Client: My target is ABC-three component system middle component 7 from Fibrobacter, possibly just one domain of it: MNLPDKFTTFNDSSLSKIPIVLNGIRNGMCNPVMLWEEKKENFDNISEFVEVLDILFSVGKITMDEKRGVLEYAD

My starting antibody Fv is: VH: QVQLVQSGAEVKKPGASVKVSCKVSGYNLTFKIIHWVRQAPGKGLEWMGGFIRLLGSTIYAQKFQGRVTMTEDTSTDTAYMELSSLRSEDTAVYYCATAMILSGFLFIIGPWGRGTLVTVSS VL: QSALTQPPSASGSPGQSVTISCTGTSSDVGSLDKVSWYQQHPGKAPKLMIYEVSKRPSGVPDRFSGSKSGNTASLTVSGLQAEDEADYYCSSHDKALDQQVFGTGTKVTVL

Here is the predicted structure of the unmutated complex.
């Protein structure tokens, strides 16, 4: 996984949780609410989960189909 | 640019509820958090909670647990904050605000709405 | 209860520097790595001046600078101008409670 230099400021538990989110999306948990409910035990709080999603959006690894309300792996 | 347009001033009696609206416009609204912050006259800023649009979820400040409800009408992009069981100390300007930077800084608050004065008096 | 303590006031003459402290209890508000500073003129909404301790948003003059040491963050306003007269608030995230916390506020007066 190639992460941009911006992640050096997030070099804590948030970066280690990126694979958890990506694997959830690859396994068909594309609805953000479902993804959170399935993976929430891996996160300290909901803000950390949203932070990981935002990182992934900003580096272009995921996108959102806003009409369908689903996350998509962008590769 | 993001703009936040809040509802007008309200006068309420103790024990009533108030529902303040905040219409949000701008680009890339999917990942915003709508923060609600109040300020009593002559006092400091007090964070009340945040609504996470992506998840339809809220984080409420512990002080307001049980009295505050934050929602959104996605068809109009309007956020709402409802505070119940009003007391005189709830007299304040109530602000809505959003995250300023998309890329993961949920803890940065702004841009801000102009504020809504809620006065609670007998 | 989470709190960020600021001095109630600070003052300086035009062209001087003013530094405002923001002190948290170490266990309640985390490391202060996410400290932001807001400026508020009377009757107006707050405006973000500094985020992530020391970063300035676009449009904020470089005479506003931020730093931290231990459990204390600082905002410095150098080259004071009349329009810098305002209230200033720090803010941080309490990770344990997943809450935002504002400082007590500092009124800056330009003499």
């Amino acid at each position: 996984m190639n992460l941009p230099d911006k992640f050096t400021t997030f070099n804590d538990s948030s970066l280690s949780k990126i694979p958890i989110v990506l694997n959830g999306i690859r396994n068909g948990m594309c609805n953000p609410v479902m993804l959170w409910e399935e993976k929430k035990e891996n996160f300290d709080n909901i803000s950390e989960f949203v932070e990981v999603l935002d990182i992934l959006f900003s580096v272009g690894k995921i996108t959102m189909d806003e009409k369908r309300g689903v996350l998509e792996y962008a590769d | 640019q993001v703009q936040l347009v809040q509802s007008g001033a309200e006068v309420k009696k103790p024990g009533a509820s108030v529902k303040v609206s905040c219409k949000v416009s701008g680009y890339n609204l999917t990942f915003k958090i709508i923060h609600w912050v109040r300020q009593a006259p002559g006092k400091g800023l007090e964070w009340m909670g945040g609504f996470i649009r992506l998840l339809g979820s809220t984080i409420y400040a512990q002080k307001f647990q049980g009295r505050v409800t934050m929602t959104e009408d996605t068809s109009t992009d309007t956020a709402y904050m409802e505070l119940s069981s009003l007391r005189s100390e709830d007299t304040a300007v109530y602000y809505c605000a959003t995250a300023m930077i998309l890329s993961g800084f949920l803890f940065i608050i702004g841009p801000w709405g102009r504020g809504t004065l809620v006065t609670v008096s007998s | 209860q989470s709190a960020l303590t600021q001095p109630p006031s600070a003052s300086g003459s035009p062209g001087q520097s003013v530094t405002i402290s923001c002190t948290g209890t170490s266990s309640d508000v985390g490391s202060l790595d996410k400290v932001s500073w807001y400026q508020q003129h009377p009757g107006k909404a707050p405006k973000l001046m500094i985020y992530e301790v020391s970063k300035r948003p676009s449009g904020v003059p470089d005479r506003f600078s931020g730093s931290k040491s231990g459990n204390t963050a600082s905002l410095t306003v150098s080259g004071l101008q009349a329009e810098d007269e305002a209230d200033y608030y720090c803010s941080s995230h309490d990770k344990a409670l997943d809450q935002q916390v504002f400082g007590t506020g500092t009124k800056v007066t330009v003499l």

What does the site look like?

Consultant: All structures and binding outcomes here are computed, not measured. Numbering is sequential along each chain.

Heavy-chain I52, L54, L55 and I59 in CDR-H2 cover a hydrophobic patch of target P32, I46, F49, V50 and M64. In CDR-H1, heavy-chain F31 lies against target F57 and M64, and heavy-chain T30 hydrogen-bonds to target E66. Heavy-chain L106 in CDR-H3 meets target V50, while light-chain D98 in CDR-L3 hydrogen-bonds to target S47.

Client: What happens with heavy-chain L55->F + light-chain K34->L?

Consultant: The calculation strongly disfavors it. In the parent, heavy-chain L55 nestles against target P32, I46 and F49, while light-chain K34 in CDR-L1 has no consistent partner. The variant cannot be placed reliably. A ring may crowd the patch, but either replacement could be responsible.

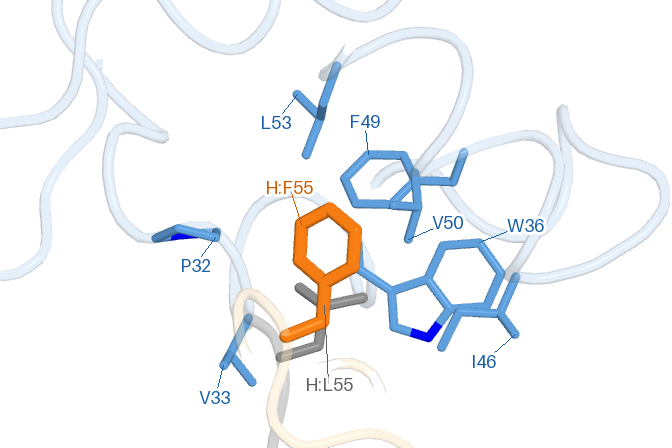
Heavy-chain L55->F overlaid on the parent's pose near target P32, I46 and F49, with the old side chain gray, the new one orange and target residues blue. Dashes in these pictures mark polar contacts in a single prediction; the text counts only contacts that most of the models share.

Client: And light-chain D98->G?

Consultant: Predicted binding is essentially unchanged, so the parent stays. Glycine gives up the contact with target N45 but hydrogen-bonds to S47 through the backbone. That bond and new contacts elsewhere may compensate for the missing side chain.

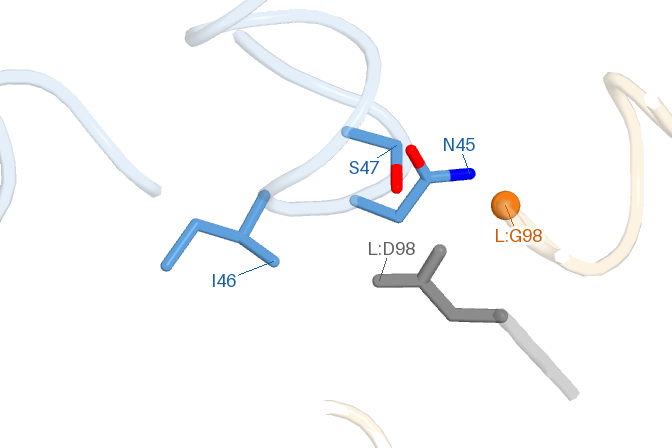
Light-chain D98->G beside target N45, I46 and S47.

Client: What about heavy-chain S57->K + heavy-chain F105->H?

Consultant: The modelled interface improves, and this becomes the parent. Serine only grazes target I46, whereas the longer lysine rests against it. In CDR-H3, histidine meets target F10, where phenylalanine has no lasting contact. Heavy-chain F31 also gains target L53, D54 and I62. The credit belongs to the pair.

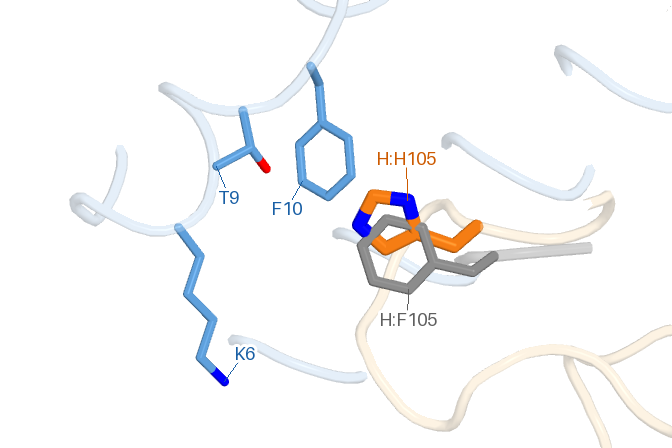
Heavy-chain F105->H with target K6, T9 and F10.

Client: How does heavy-chain L54->R + heavy-chain L106->W fare?

Consultant: It is much less likely to bind, by the model. Arginine trades leucine's packing on target P32 and M64 for a salt bridge to E66. Tryptophan keeps target S47 and V50 but loses E51, and heavy-chain F31 loses target D54 and I62. The new charge pairing apparently cannot repay the disturbed packing.

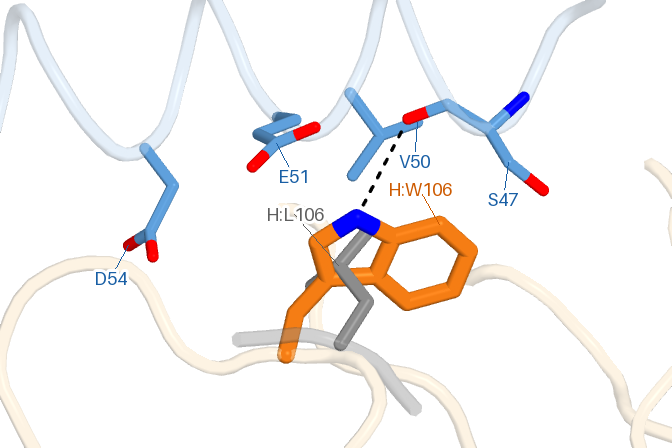
Heavy-chain L106->W among target S47, V50, E51 and D54.

Client: And heavy-chain L55->W + heavy-chain L106->I?

Consultant: This is computed to be highly unfavorable. The parent's heavy-chain L55 fits against target P32, V33, I46 and F49, and heavy-chain L106 against target S47, V50 and E51. Tryptophan's bulk or isoleucine's branching could spoil that fit, but there is no dependable pose to check.

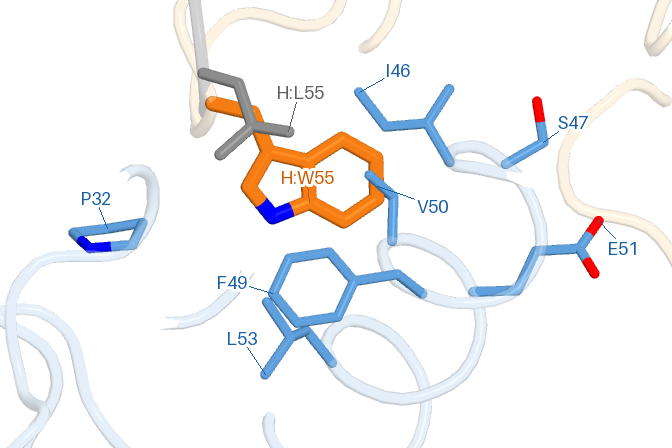
Heavy-chain L55->W overlaid on the parent's pose, near target P32, I46 and F49.

Client: What does light-chain D98->Q do?

Consultant: The modelled interface deteriorates sharply. Aspartate touches target N45 and hydrogen-bonds to both the backbone and side chain of S47; with glutamine, no convincing pose emerges. Since glycine is tolerated, I suspect the extra length matters more than the lost charge.

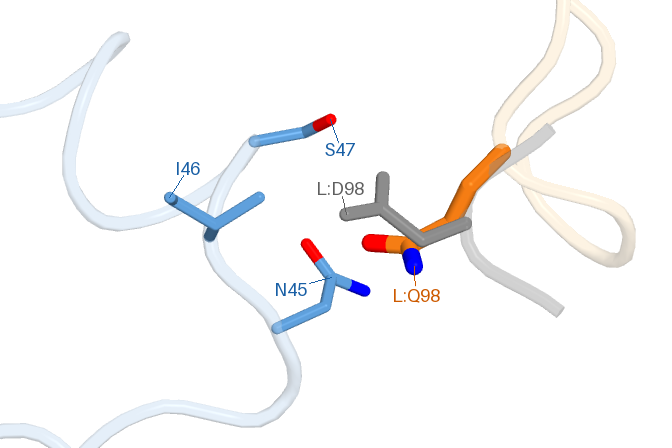
Light-chain D98->Q next to target N45, I46 and S47.

Client: How about heavy-chain L54->V?

Consultant: The calculation favors it, and it is carried forward. Valine keeps leucine's contacts with target P32 and M64, while neighboring heavy-chain L55 gains target V50. The shorter hydrophobic side chain may let the loop settle more snugly.

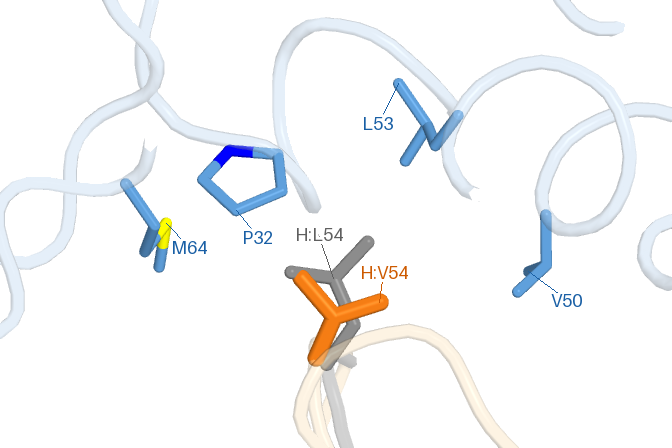
Heavy-chain L54->V with target P32, V50, L53 and M64.

Client: And heavy-chain I52->M + light-chain K95->L?

Consultant: By the model, binding becomes far less likely. In the parent, isoleucine sits on target V50, and the CDR-L3 lysine makes a salt bridge to target D44 and a backbone hydrogen bond to N45. Leucine cannot supply that charge, though without a trustworthy pose the cause stays open.

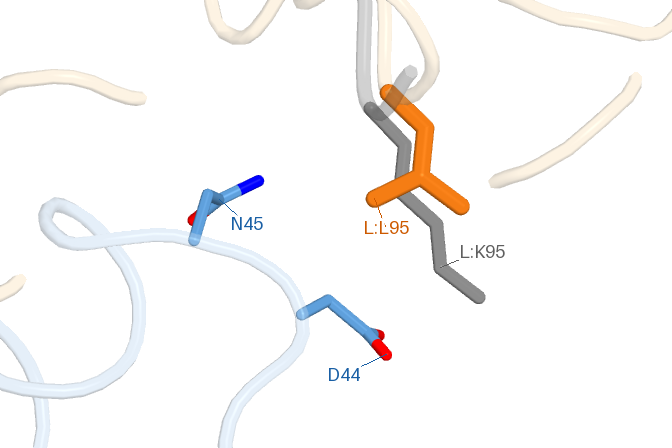
Light-chain K95->L overlaid on the parent's pose beside target D44 and N45.

Client: What comes of heavy-chain F31->L + heavy-chain V54->Y?

Consultant: It is strongly disfavored by the calculation. Phenylalanine spans target L53, D54, F57, I62, M64 and L71, of which leucine retains only F57. Tyrosine adds target L53 to valine's contacts, but heavy-chain K32 loses its salt bridge to target D54. Removing the well-seated phenylalanine is a plausible cause, though it is not isolated.

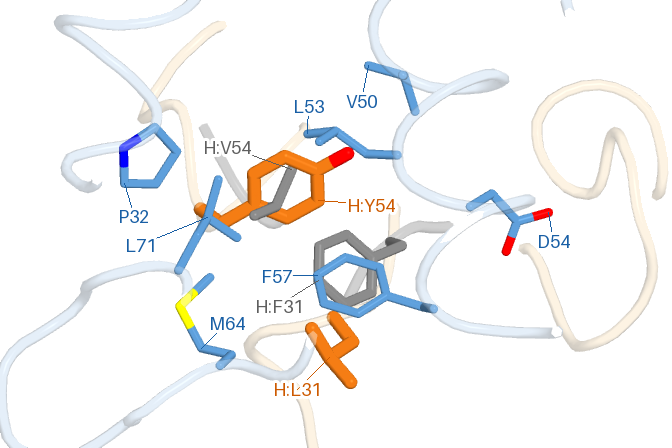
Heavy-chain F31->L + heavy-chain V54->Y among target P32, L53, F57 and M64.

Client: And heavy-chain F31->Y + light-chain D98->Y?

Consultant: That pair is computed to be very unfavorable, and its pose is uncertain. The heavy-chain replacement would bring a hydroxyl toward hydrophobic target L53, I62 and L71. The light-chain one puts a large ring where aspartate bonds to target S47. Either might be costly.

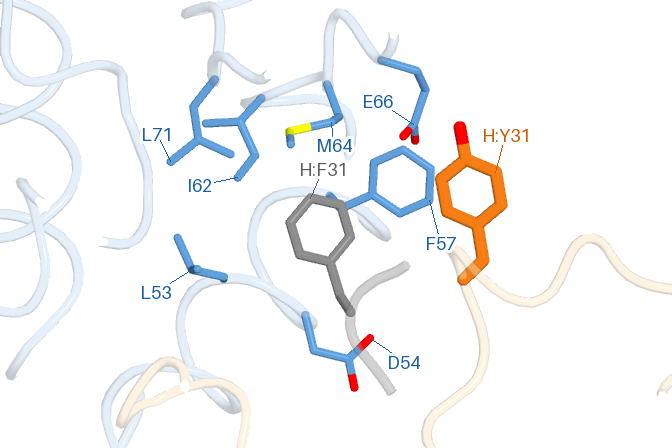
Heavy-chain F31->Y overlaid on the parent's pose near target L53, F57, I62 and L71.

Client: What about heavy-chain S103->I?

Consultant: It is computed to be about neutral and is not kept. This CDR-H3 serine touches target D54 and hydrogen-bonds to S58; isoleucine instead lies against target K6, F7, I55 and S58. Added packing seems to balance the lost bond.

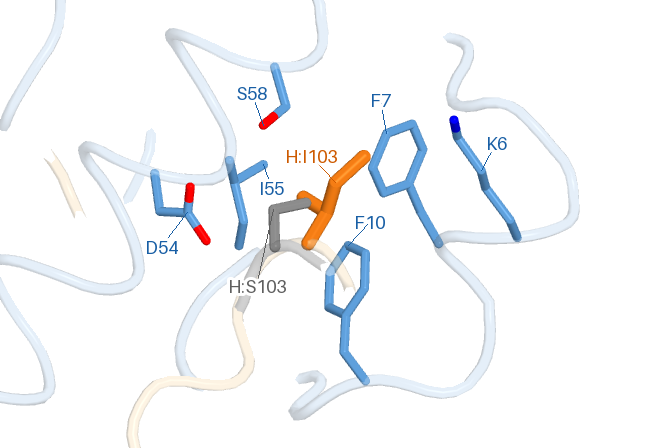
Heavy-chain S103->I with target K6, F7, I55 and S58.

Client: How does heavy-chain G104->R + heavy-chain H105->Y compare?

Consultant: The modelled interface deteriorates. Glycine's backbone hydrogen bond to target D54 disappears, and arginine merely brushes target F10. Tyrosine exchanges histidine's faint contacts with target E51 and D54 for an equally faint one with T9. The added bulk appears to buy little.

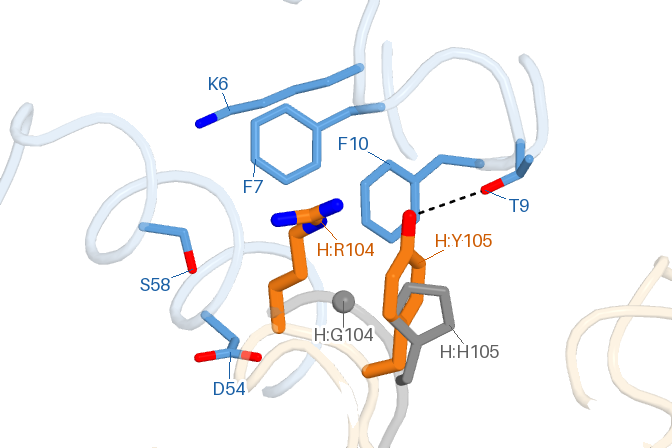
Heavy-chain G104->R + heavy-chain H105->Y near target T9, F10 and D54, with the parent overlaid on the variant's pose.

Client: And heavy-chain G104->V + light-chain K34->Y?

Consultant: This variant is more likely to bind, by the model, and becomes the parent. Valine replaces glycine's backbone bond with packing against target D54 and I55. Tyrosine replaces lysine's salt bridge to target E51 with a hydrogen bond and packing. Heavy-chain I101 gains a backbone hydrogen bond to target K6, although heavy-chain F31 loses target M64. Closer coverage of the helix may explain the pair's advantage.

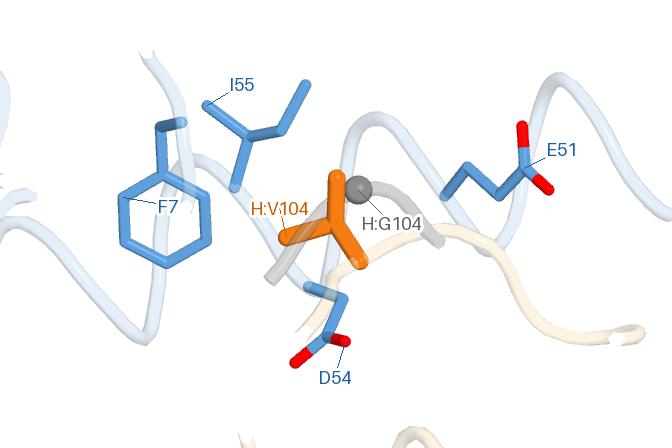
Heavy-chain G104->V among target F7, E51, D54 and I55.

Client: What happens with heavy-chain V54->F + heavy-chain F107->L?

Consultant: The modelled interface deteriorates greatly. Phenylalanine keeps target P32 but leaves M64 for V50 and L53, while the CDR-H3 replacement loses target S47. The antibody shifts, separating heavy-chain T30 from target E66 and heavy-chain F31 from target L53 and D54. The new ring may be competing with heavy-chain F31 for room.

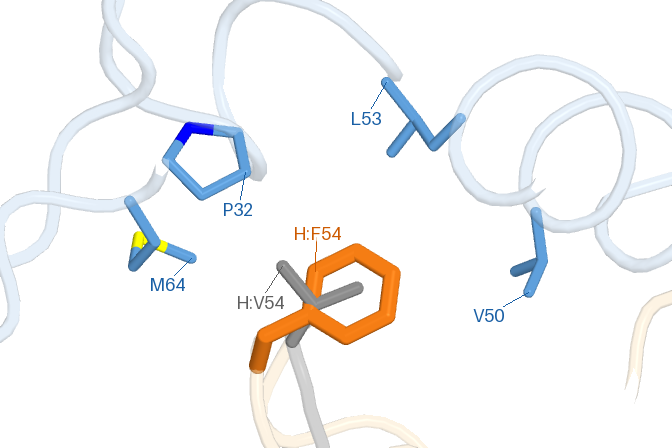
Heavy-chain V54->F beside target P32, V50, L53 and M64.

Client: How about heavy-chain K57->I + heavy-chain L106->A?

Consultant: The calculation heavily disfavors it. In this parent, lysine forms a salt bridge with target E37; isoleucine contacts target I46 instead. Leucine covers target V50 and E51, with a backbone hydrogen bond to E51, whereas alanine scarcely reaches target S47 and E51. Both losses could contribute.

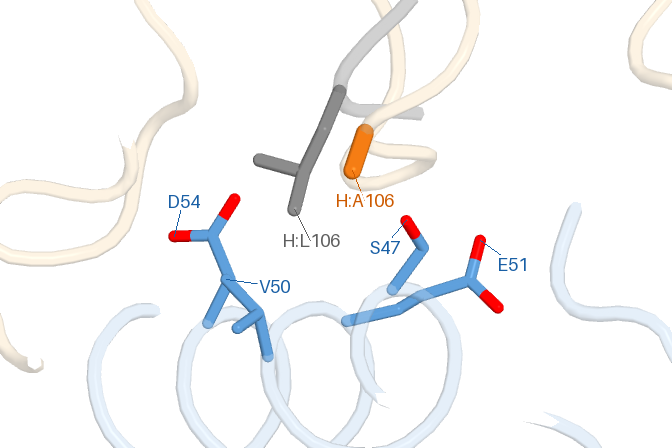
Heavy-chain L106->A with target S47, V50, E51 and D54.

Client: And heavy-chain L106->R + light-chain D98->G?

Consultant: It is computed to be markedly unfavorable. Arginine abandons target V50 and E51 for F10 and a salt bridge to D54. The pose moves, and heavy-chain F31 loses target L53, D54 and I62. Glycine again makes a backbone bond to target S47. Because it is neutral alone in the starting design, arginine is the likelier cause.

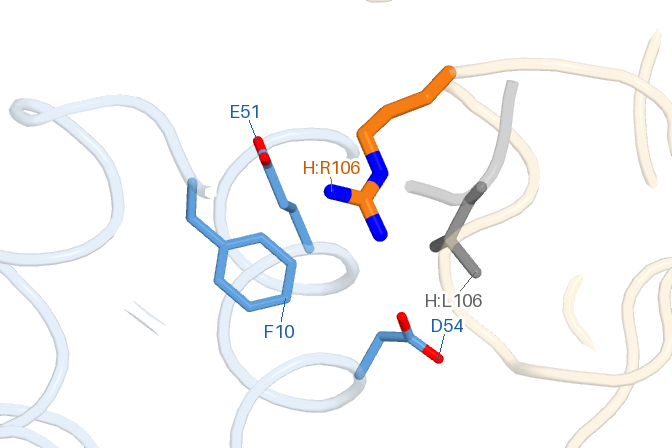
Heavy-chain L106->R near target F10, E51 and D54, with the parent overlaid on the variant's pose.

Client: What about heavy-chain I52->R + heavy-chain I101->L?

Consultant: The model makes this far less likely to bind. The parent's heavy-chain I52 rests on target I46 and V50, and heavy-chain I101 has its backbone bond to target K6. Burying a charge on that hydrophobic patch is probably costly, but no reliable pose confirms it.

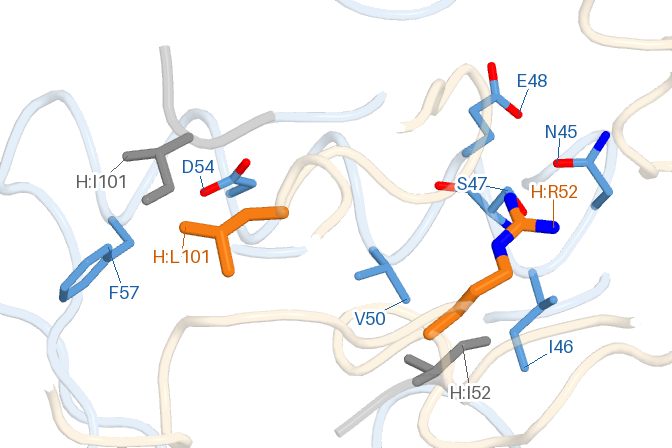
Heavy-chain I52->R + heavy-chain I101->L overlaid on the parent's pose near target I46, V50, D54 and F57.

Client: Which design is best overall?

Consultant: The one carrying heavy-chain L54->V + S57->K + G104->V + F105->H, together with light-chain K34->Y. The calculation strongly favors it over the start, and its interface is predicted with confidence.

Its sequences are: VH: QVQLVQSGAEVKKPGASVKVSCKVSGYNLTFKIIHWVRQAPGKGLEWMGGFIRVLGKTIYAQKFQGRVTMTEDTSTDTAYMELSSLRSEDTAVYYCATAMILSVHLFIIGPWGRGTLVTVSS VL: QSALTQPPSASGSPGQSVTISCTGTSSDVGSLDYVSWYQQHPGKAPKLMIYEVSKRPSGVPDRFSGSKSGNTASLTVSGLQAEDEADYYCSSHDKALDQQVFGTGTKVTVL

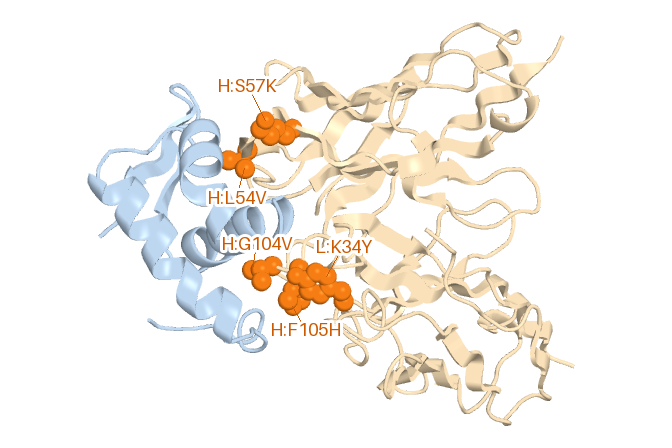
The whole final complex, with the target pale blue, the binder pale orange and side chains that differ from the start as orange spheres.

Client: So what does this target want from a binder?

Consultant: The predictions favor a closely fitted hydrophobic center. That means phenylalanine at heavy-chain 31 against target L53, F57, I62 and L71, and aliphatic heavy-chain I52, V54, L55 and L106 over target P32, I46, V50 and M64. Small, hydrophobic heavy-chain V104 extends the coverage to target I55.

Around that center, they favor complementary polar groups. Heavy-chain K32, heavy-chain K57 and light-chain K95 pair with target D54, E37 and D44, respectively. Heavy-chain T30, light-chain Y34 and light-chain D98 likewise hydrogen-bond to target E66, E51 and S47.

They disfavor variants with rings at heavy-chain 54 or 55, arginine in the center, replacements of heavy-chain F31 or L106, or larger side chains at light-chain 98. Most of that evidence comes from paired replacements. The cleanest predicted preferences are valine over leucine at heavy-chain 54, and aspartate over glutamine at light-chain 98.